Q: What surface does the binder cover on the crossover junction endodeoxyribonuclease RuvC from Spirochaetales?

A: Mostly helices, along with some strand and loop residues. The structures and binding changes described here are all computed, not measured.

Q: Here is the target: MKVILGIDPGLAAIGYGLIAFGNNRYQYLDHGVIHTAAHQPMGERLVQIYQGISELIKKYQPHEAAIETLYFAKNRKSAISVAQARGVILFALAQAGVPFGEYTPLQLKQAVVGRGRGRPDKAQVQEMIRIILGLSTIPTPDHGADALAAAICHAGRSAMVQIVSLAER

And here is the starting, 67-residue minibinder: QYTSKTMFAYQQLQELLEIGEEAYRRGGRLPRVLRREFRQIVREEPRAADFLTPADWRALQRYFGRR

Here is the predicted structure of the unmutated complex.
Amino acid sequence: MKVILGIDPGLAAIGYGLIAFGNNRYQYLDHGVIHTAAHQPMGERLVQIYQGISELIKKYQPHEAAIETLYFAKNRKSAISVAQARGVILFALAQAGVPFGEYTPLQLKQAVVGRGRGRPDKAQVQEMIRIILGLSTIPTPDHGADALAAAICHAGRSAMVQIVSLAER
Amino acid sequence: QYTSKTMFAYQQLQELLEIGEEAYRRGGRLPRVLRREFRQIVREEPRAADFLTPADWRALQRYFGRR
Repeated sequence: MKVILGIDPGLAAIGYGLIAFGNNRYQYLDHGVIHTAAHQPMGERLVQIYQGISELIKKYQPHEAAIETLYFAKNRKSAISVAQARGVILFALAQAGVPFGEYTPLQLKQAVVGRGRGRPDKAQVQEMIRIILGLSTIPTPDHGADALAAAICHAGRSAMVQIVSLAER
Repeated sequence: QYTSKTMFAYQQLQELLEIGEEAYRRGGRLPRVLRREFRQIVREEPRAADFLTPADWRALQRYFGRR
């Protein structure tokens, strides 16, 4: 079983999700949110993010991570703060030797609900996450659910890379 | 009814589609193991194709299907 840490990056709220993957099965481990307060100095907020991610790495010892790609087009102020937080997260992963994949919001959504099902709303996406992970209720809060989607997306790609690598031997 | 295995199989079909499109764009060859993998996925989890568009399904058959 391979443990995957999914991350929904942000400054005030960083979603995290943990799954194990093996034998073509997903296994839910945990999810949640790391919070930082808007009134704290930026440096203190970034330290809290680093420490929170480092504690998750220590606790779950993920083999790989998945993080949402930075999106610039719509909210420039939010994009800058997310980029700062994202940099700290990537640093924590790299320092711990955790390889990671990056995925667009569209890739995450398509991995959960597919391309042939039109444009699913948020509730449909969350219900599919529940089904995929075998949960009794829709995972909350939204940042944690989005982080689980990133981990799900990565699991499928990681498995196919392994198949291709074996074929090239 | 769709299961975790069905959605995993769908993800594998999506990865195969991406590989096939890239190889077609490059004019490269596809490893034979991927054709076997495609057939196995479809055999074991046929409902995974329900999550594809008809165009995506036709593309997969073009890249990995038998003639």

In the binder, Phe8 on helix 1 touches target Phe21, Asn24, Tyr26 and Ala159. Phe51 on helix 3 touches target Gly114 and Arg117 and makes backbone hydrogen bonds with Arg115 and Gly116. Can F8Y/F51P out-bind the start?

A: No, it is predicted to fall short, and the start remains the current lead. The variant cannot be placed reliably, so its contacts are unknown. Proline lacks a backbone NH, which might matter, but neither swap is isolated.

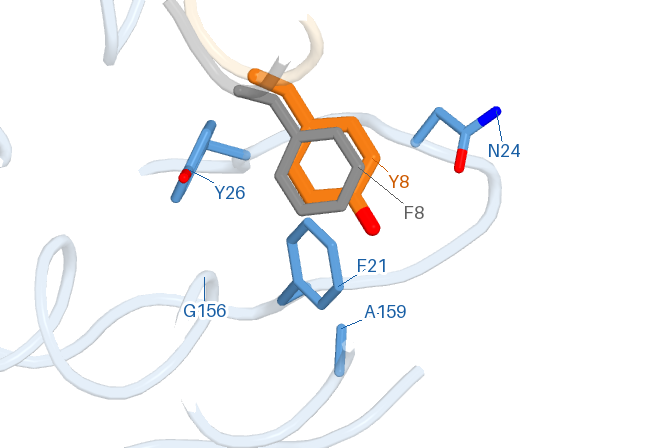
F8Y near target Phe21, Tyr26 and Ala159, with the old side chain gray, the new one orange and target residues blue. These views use one predicted model apiece and draw its polar contacts as dashes; the text goes by what most predictions agree on, which may be fewer bonds.

Q: Binder Gln11, on helix 1, hydrogen-bonds to target Tyr26 and the Ile152 backbone and contacts Ala111, Ile152 and Gly156. What happens to affinity with Q11N?

A: Predicted affinity rises sharply, making this the current lead. Asn11 keeps the Tyr26 bond but trades the Ile152 backbone for that of Ala111. The shorter amide probably fits this spot better.

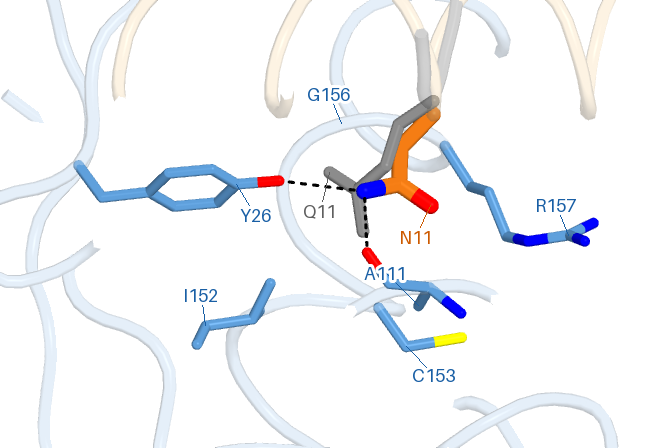
Q11N among target Tyr26, Ala111, Ile152 and Gly156.

Q: On the same helix, Lys5 lies against the like-charged target Arg25, and Gln14 only grazes target Arg115 and Arg157. Does K5R/Q14R reduce binding?

A: No, it increases predicted binding, and both swaps are kept. Arg5 adds a hydrogen bond to the target's Asn23 backbone, while Arg14 lies along Gln110, Ala111 and Arg115. Either could be responsible.

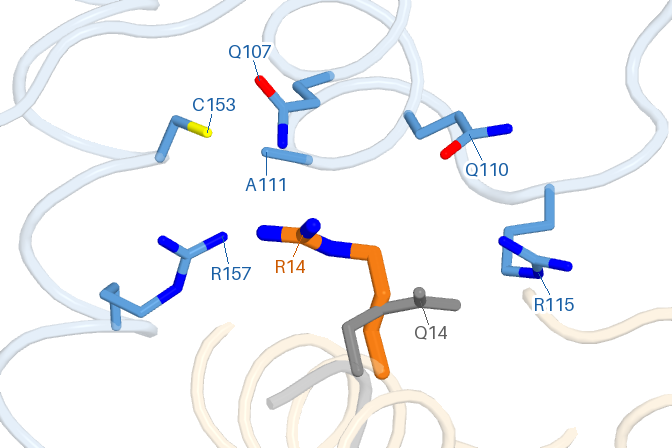
Q14R beside target Gln110, Ala111 and Arg115.

Q: Binder Gln12 rests on target Met160. Is Q12I a good idea or a bad one?

A: A good one: modelled affinity rises, and it joins the current lead. Ile12 only brushes target Gly156, Ala159, Met160 and Ile163. A nonpolar side chain may suit that greasy patch, though such light contacts don't explain the gain.

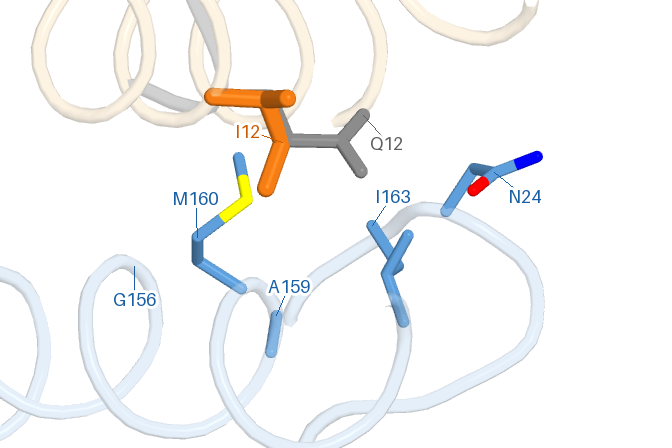
Q12I near target Ala159, Met160 and Ile163.

Q: Binder Arg14 lies along target Gln110, Ala111 and Arg115. Should I prioritize R14E?

A: No, predicted binding falls. Glu14 forms a salt bridge with Arg115 but leaves Gln110 and Ala111, as does binder Tyr10. The charge pair apparently cannot repay the lost packing.

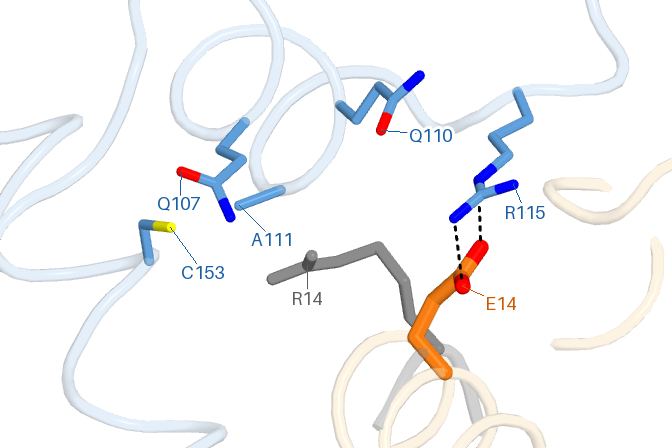
R14E with target Gln110, Ala111 and Arg115.

Q: In the current lead, Arg5 only skims target Asn23, Asn24 and Arg25. Can R5K out-bind it?

A: No, the prediction is a tie, so Arg5 stays. Lys5 settles against Arg25 again. This suggests that Q14R supplied the earlier pair's gain.

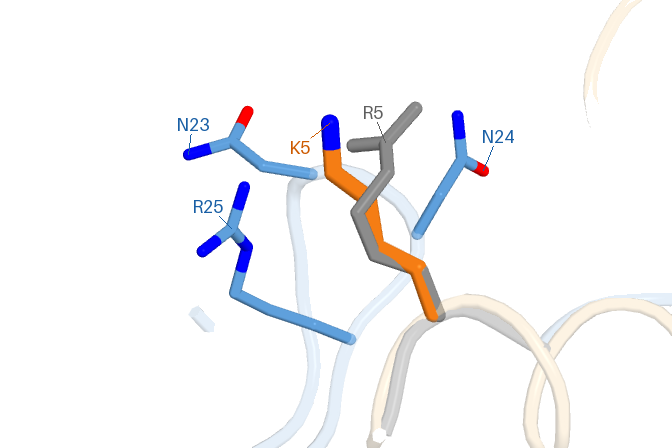
R5K near target Asn23, Asn24 and Arg25.

Q: Binder Phe8 now touches target Phe21, Asn24, Arg25, Tyr26 and Ala159. Asp50, on helix 3, hydrogen-bonds through its backbone to target Arg117. What does F8I/D50E do to affinity?

A: Computed affinity falls steeply. Glu50 keeps the backbone bond, but Ile8 misses Ala159, and binder Met7 and Phe51 lose target Met128. Removing the ring is a plausible cause, though this step cannot separate the swaps.

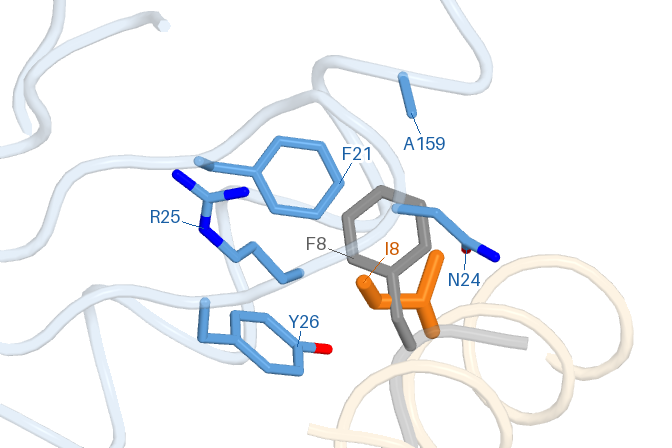
F8I among target Phe21, Tyr26 and Ala159.

Q: Does F8H alone, at that same patch, reduce binding?

A: Yes, predicted binding drops. His8 retains target Phe21, Asn24 and Tyr26 but loses Arg25 and Ala159. A smaller, more polar ring probably fills the space less well.

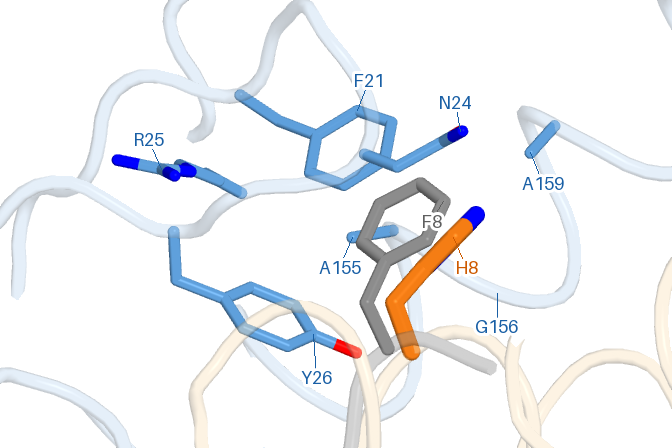
F8H with target Phe21, Arg25, Tyr26 and Ala159.

Q: Binder Tyr10, on helix 1, hydrogen-bonds to the backbones of target Gln110 and Arg115 and covers Gln110, Ala111 and Gly114. Asp56, on helix 4, forms a salt bridge with Arg115. Is Y10H/D56N a good idea?

A: A bad one, with a large predicted drop. His10 keeps only the Gln110 bond, and neutral Asn56 hardly reaches Arg115. Binder Arg14 and Leu17 also leave Arg115, so the pair seems to loosen the hold on that loop.

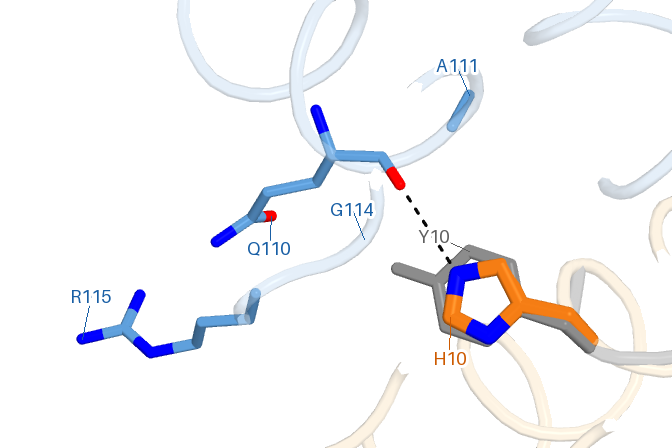
Y10H beside target Gln110, Gly114 and Arg115.

Q: Binder Glu18, on helix 1, forms a salt bridge with target Arg157. Should I prioritize Y10H/E18H, which also replaces that tyrosine?

A: No, modelled binding falls. His10 makes only faint contact and His18 has no stable partner. Histidine may be too short to stand in for tyrosine, but both of its tests include a second swap.

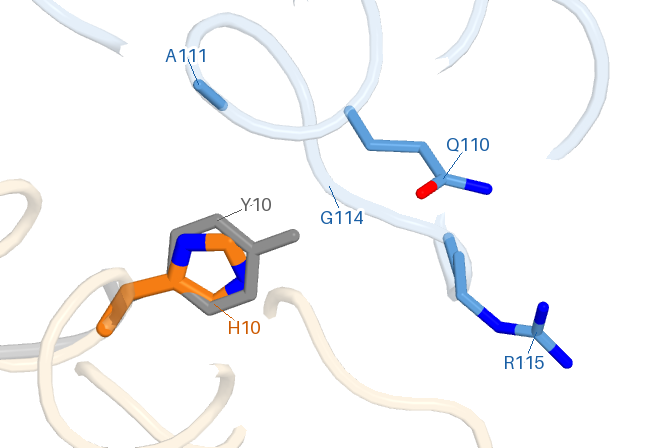
Y10H near target Gln110, Ala111 and Gly114.

Q: Can Y10N, changing only the residue that spans target Gln110 and Arg115, beat the current lead?

A: No, it is predicted to fall far short. Asn10 finds no lasting contact, and binder Ser4 and Asn11 lose their bonds to the target's Ile132 and Ala111 backbones. Tyrosine's ring and reach probably help seat the whole helix.

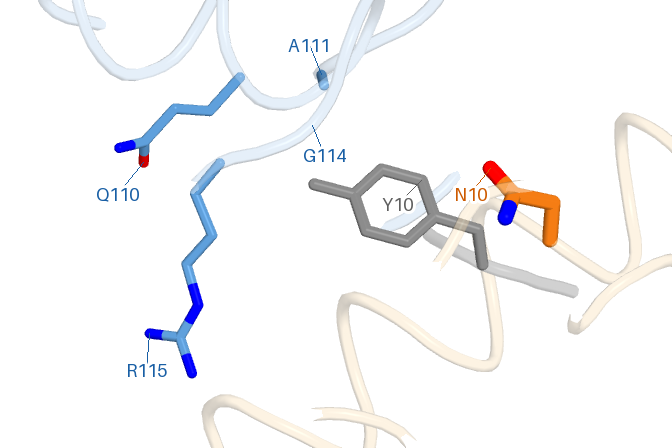
Y10N with target Gln110, Ala111, Gly114 and Arg115.

Q: Back at binder Arg14, which lies on target Gln110, Ala111 and Arg115, what happens with R14K?

A: Predicted affinity plunges. Lys14 bonds to the Ala111 and Val112 backbones instead, and binder Tyr10 loses its bond to Arg115. Since glutamate also does worse, arginine's length and flat guanidinium group seem to matter more than charge alone.

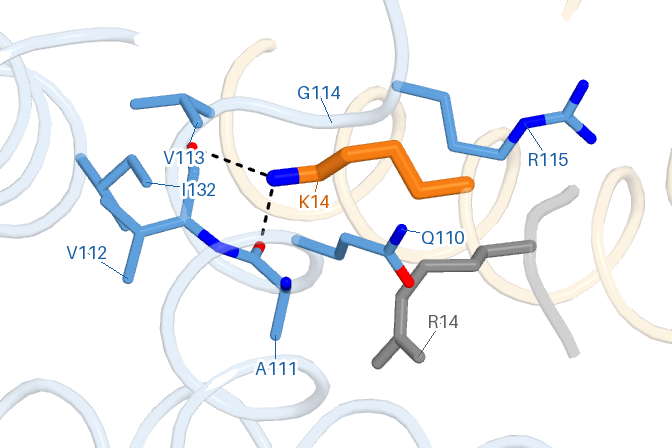
R14K near target Ala111, Val112 and Arg115.

Q: On helix 1, Met7 touches target Met128 and Ile132, while Glu15 contacts Gly156 and Met160 and forms a salt bridge with Arg157. Does M7L/E15D reduce binding?

A: Yes, heavily, in the prediction. Leu7 keeps Ile132 but exchanges Met128 for target Tyr26 and Val112. Asp15 retains the salt bridge, adds a bond to the Arg157 backbone and loses Gly156. Binder Tyr10 again loses its Arg115 bond, hinting that one or both shorter side chains shift the helix.

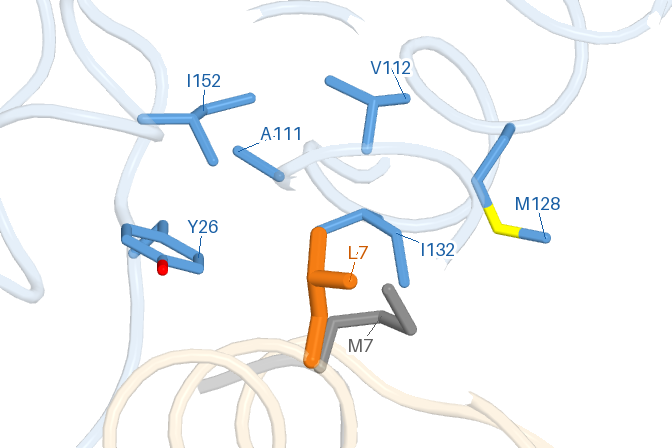
M7L among target Tyr26, Val112, Met128 and Ile132.

Q: Binder Glu18 pairs with target Arg157. Is E18K a good idea or a bad one?

A: Neither, really. Predicted binding holds, and Glu18 stays. Lys18 puts like charges together, and binder Glu15 also loses its bridge to Arg157. These salt bridges apparently add little, perhaps because water competes for them.

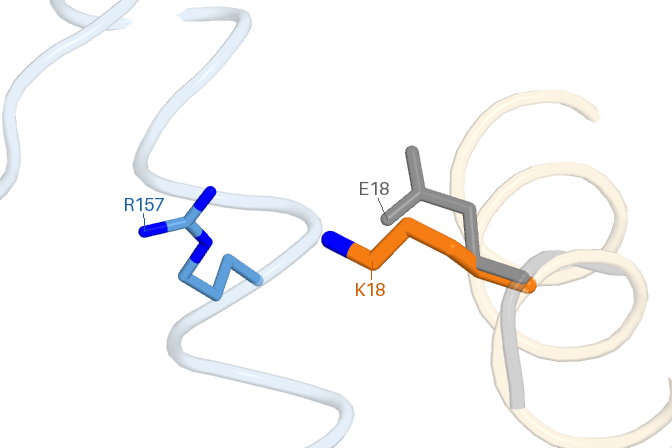
E18K next to target Arg157.

Q: Binder Glu37, on helix 2, leans on target Ile163. Should I prioritize E37Q?

A: There is no particular reason to, as computed binding is about the same. Gln37 makes the same contact, which presumably needs no charge.

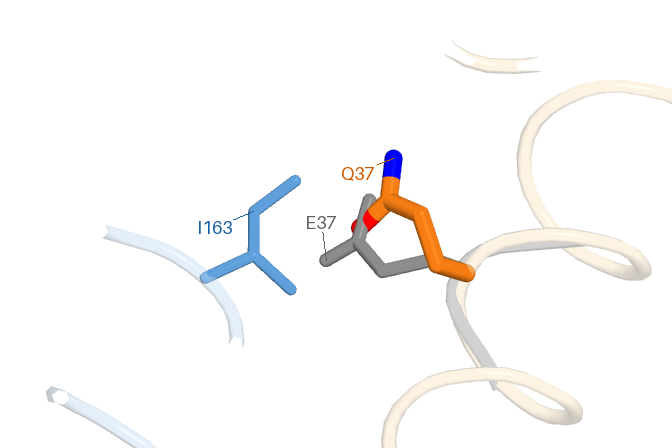
E37Q beside target Ile163.

Q: Can E37H, at that same Ile163 contact, out-bind the current lead?

A: No, it is modelled as a tie, and Glu37 remains. His37 also leans on Ile163, so the position seems tolerant of shape too.

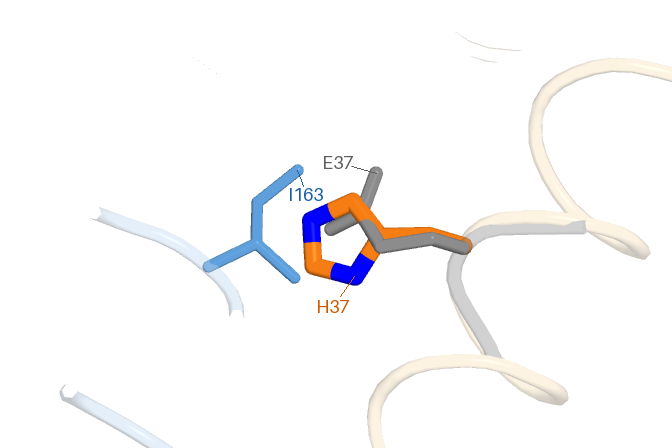
E37H beside target Ile163.

Q: Binder Met7 touches target Met128 and Ile132, and Asn11 hydrogen-bonds to target Tyr26 and the Ala111 backbone. How does affinity respond to M7Q/N11L?

A: Predicted affinity falls a long way. Gln7 bonds to the Ala111 backbone but leaves Met128. Leu11 touches Ala111, Ile152 and Gly156, yet its side chain cannot hydrogen-bond. Either swap may mismatch the local polarity.

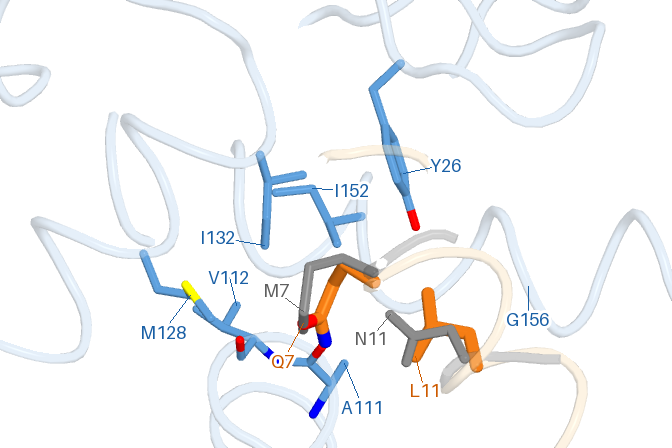
M7Q/N11L among target Tyr26, Ala111, Met128 and Ile132.

Q: Binder Ile19, on helix 1, touches target Met160. Does I19V reduce binding?

A: No, predicted binding holds, and Ile19 stays. Val19 has no consistent target contact, so that touch is probably dispensable.

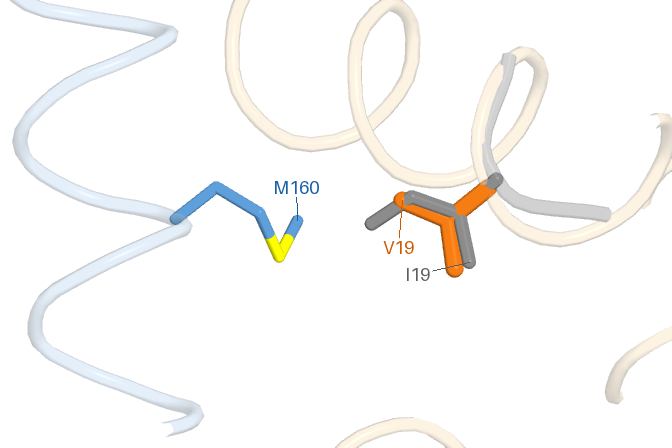
I19V near target Met160.

Q: Which design is best overall?

A: The one carrying K5R/Q11N/Q12I/Q14R, which has a confidently modelled interface and is predicted to bind far better than the start.

Its sequence is: QYTSRTMFAYNILRELLEIGEEAYRRGGRLPRVLRREFRQIVREEPRAADFLTPADWRALQRYFGRR

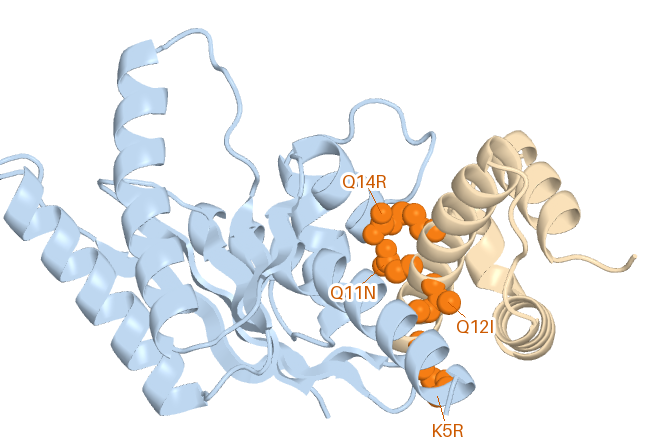
The final complex, with the target pale blue, the binder pale orange and side chains that differ from the start as orange spheres.

Q: What does this target want from a binder?

A: The predictions favor an interface carried by helix 1. They prefer phenylalanine at 8 against target Phe21, Tyr26 and Ala159, and tyrosine at 10 spanning the Gln110 and Arg115 backbones. They also favor asparagine's short amide at 11, bonding to Tyr26 and Ala111, nonpolar isoleucine at 12, and arginine at 14 along Gln110, Ala111 and Arg115.

Binder Met7, Glu15, Phe51 and Asp56 are sensible to keep, though they are changed only in pairs. Positions 5, 18, 19 and 37 tolerate the single swaps tried. The predictions argue against smaller side chains at 8 and 10, and against giving up Arg14's packing for a salt bridge or extra hydrogen bonds.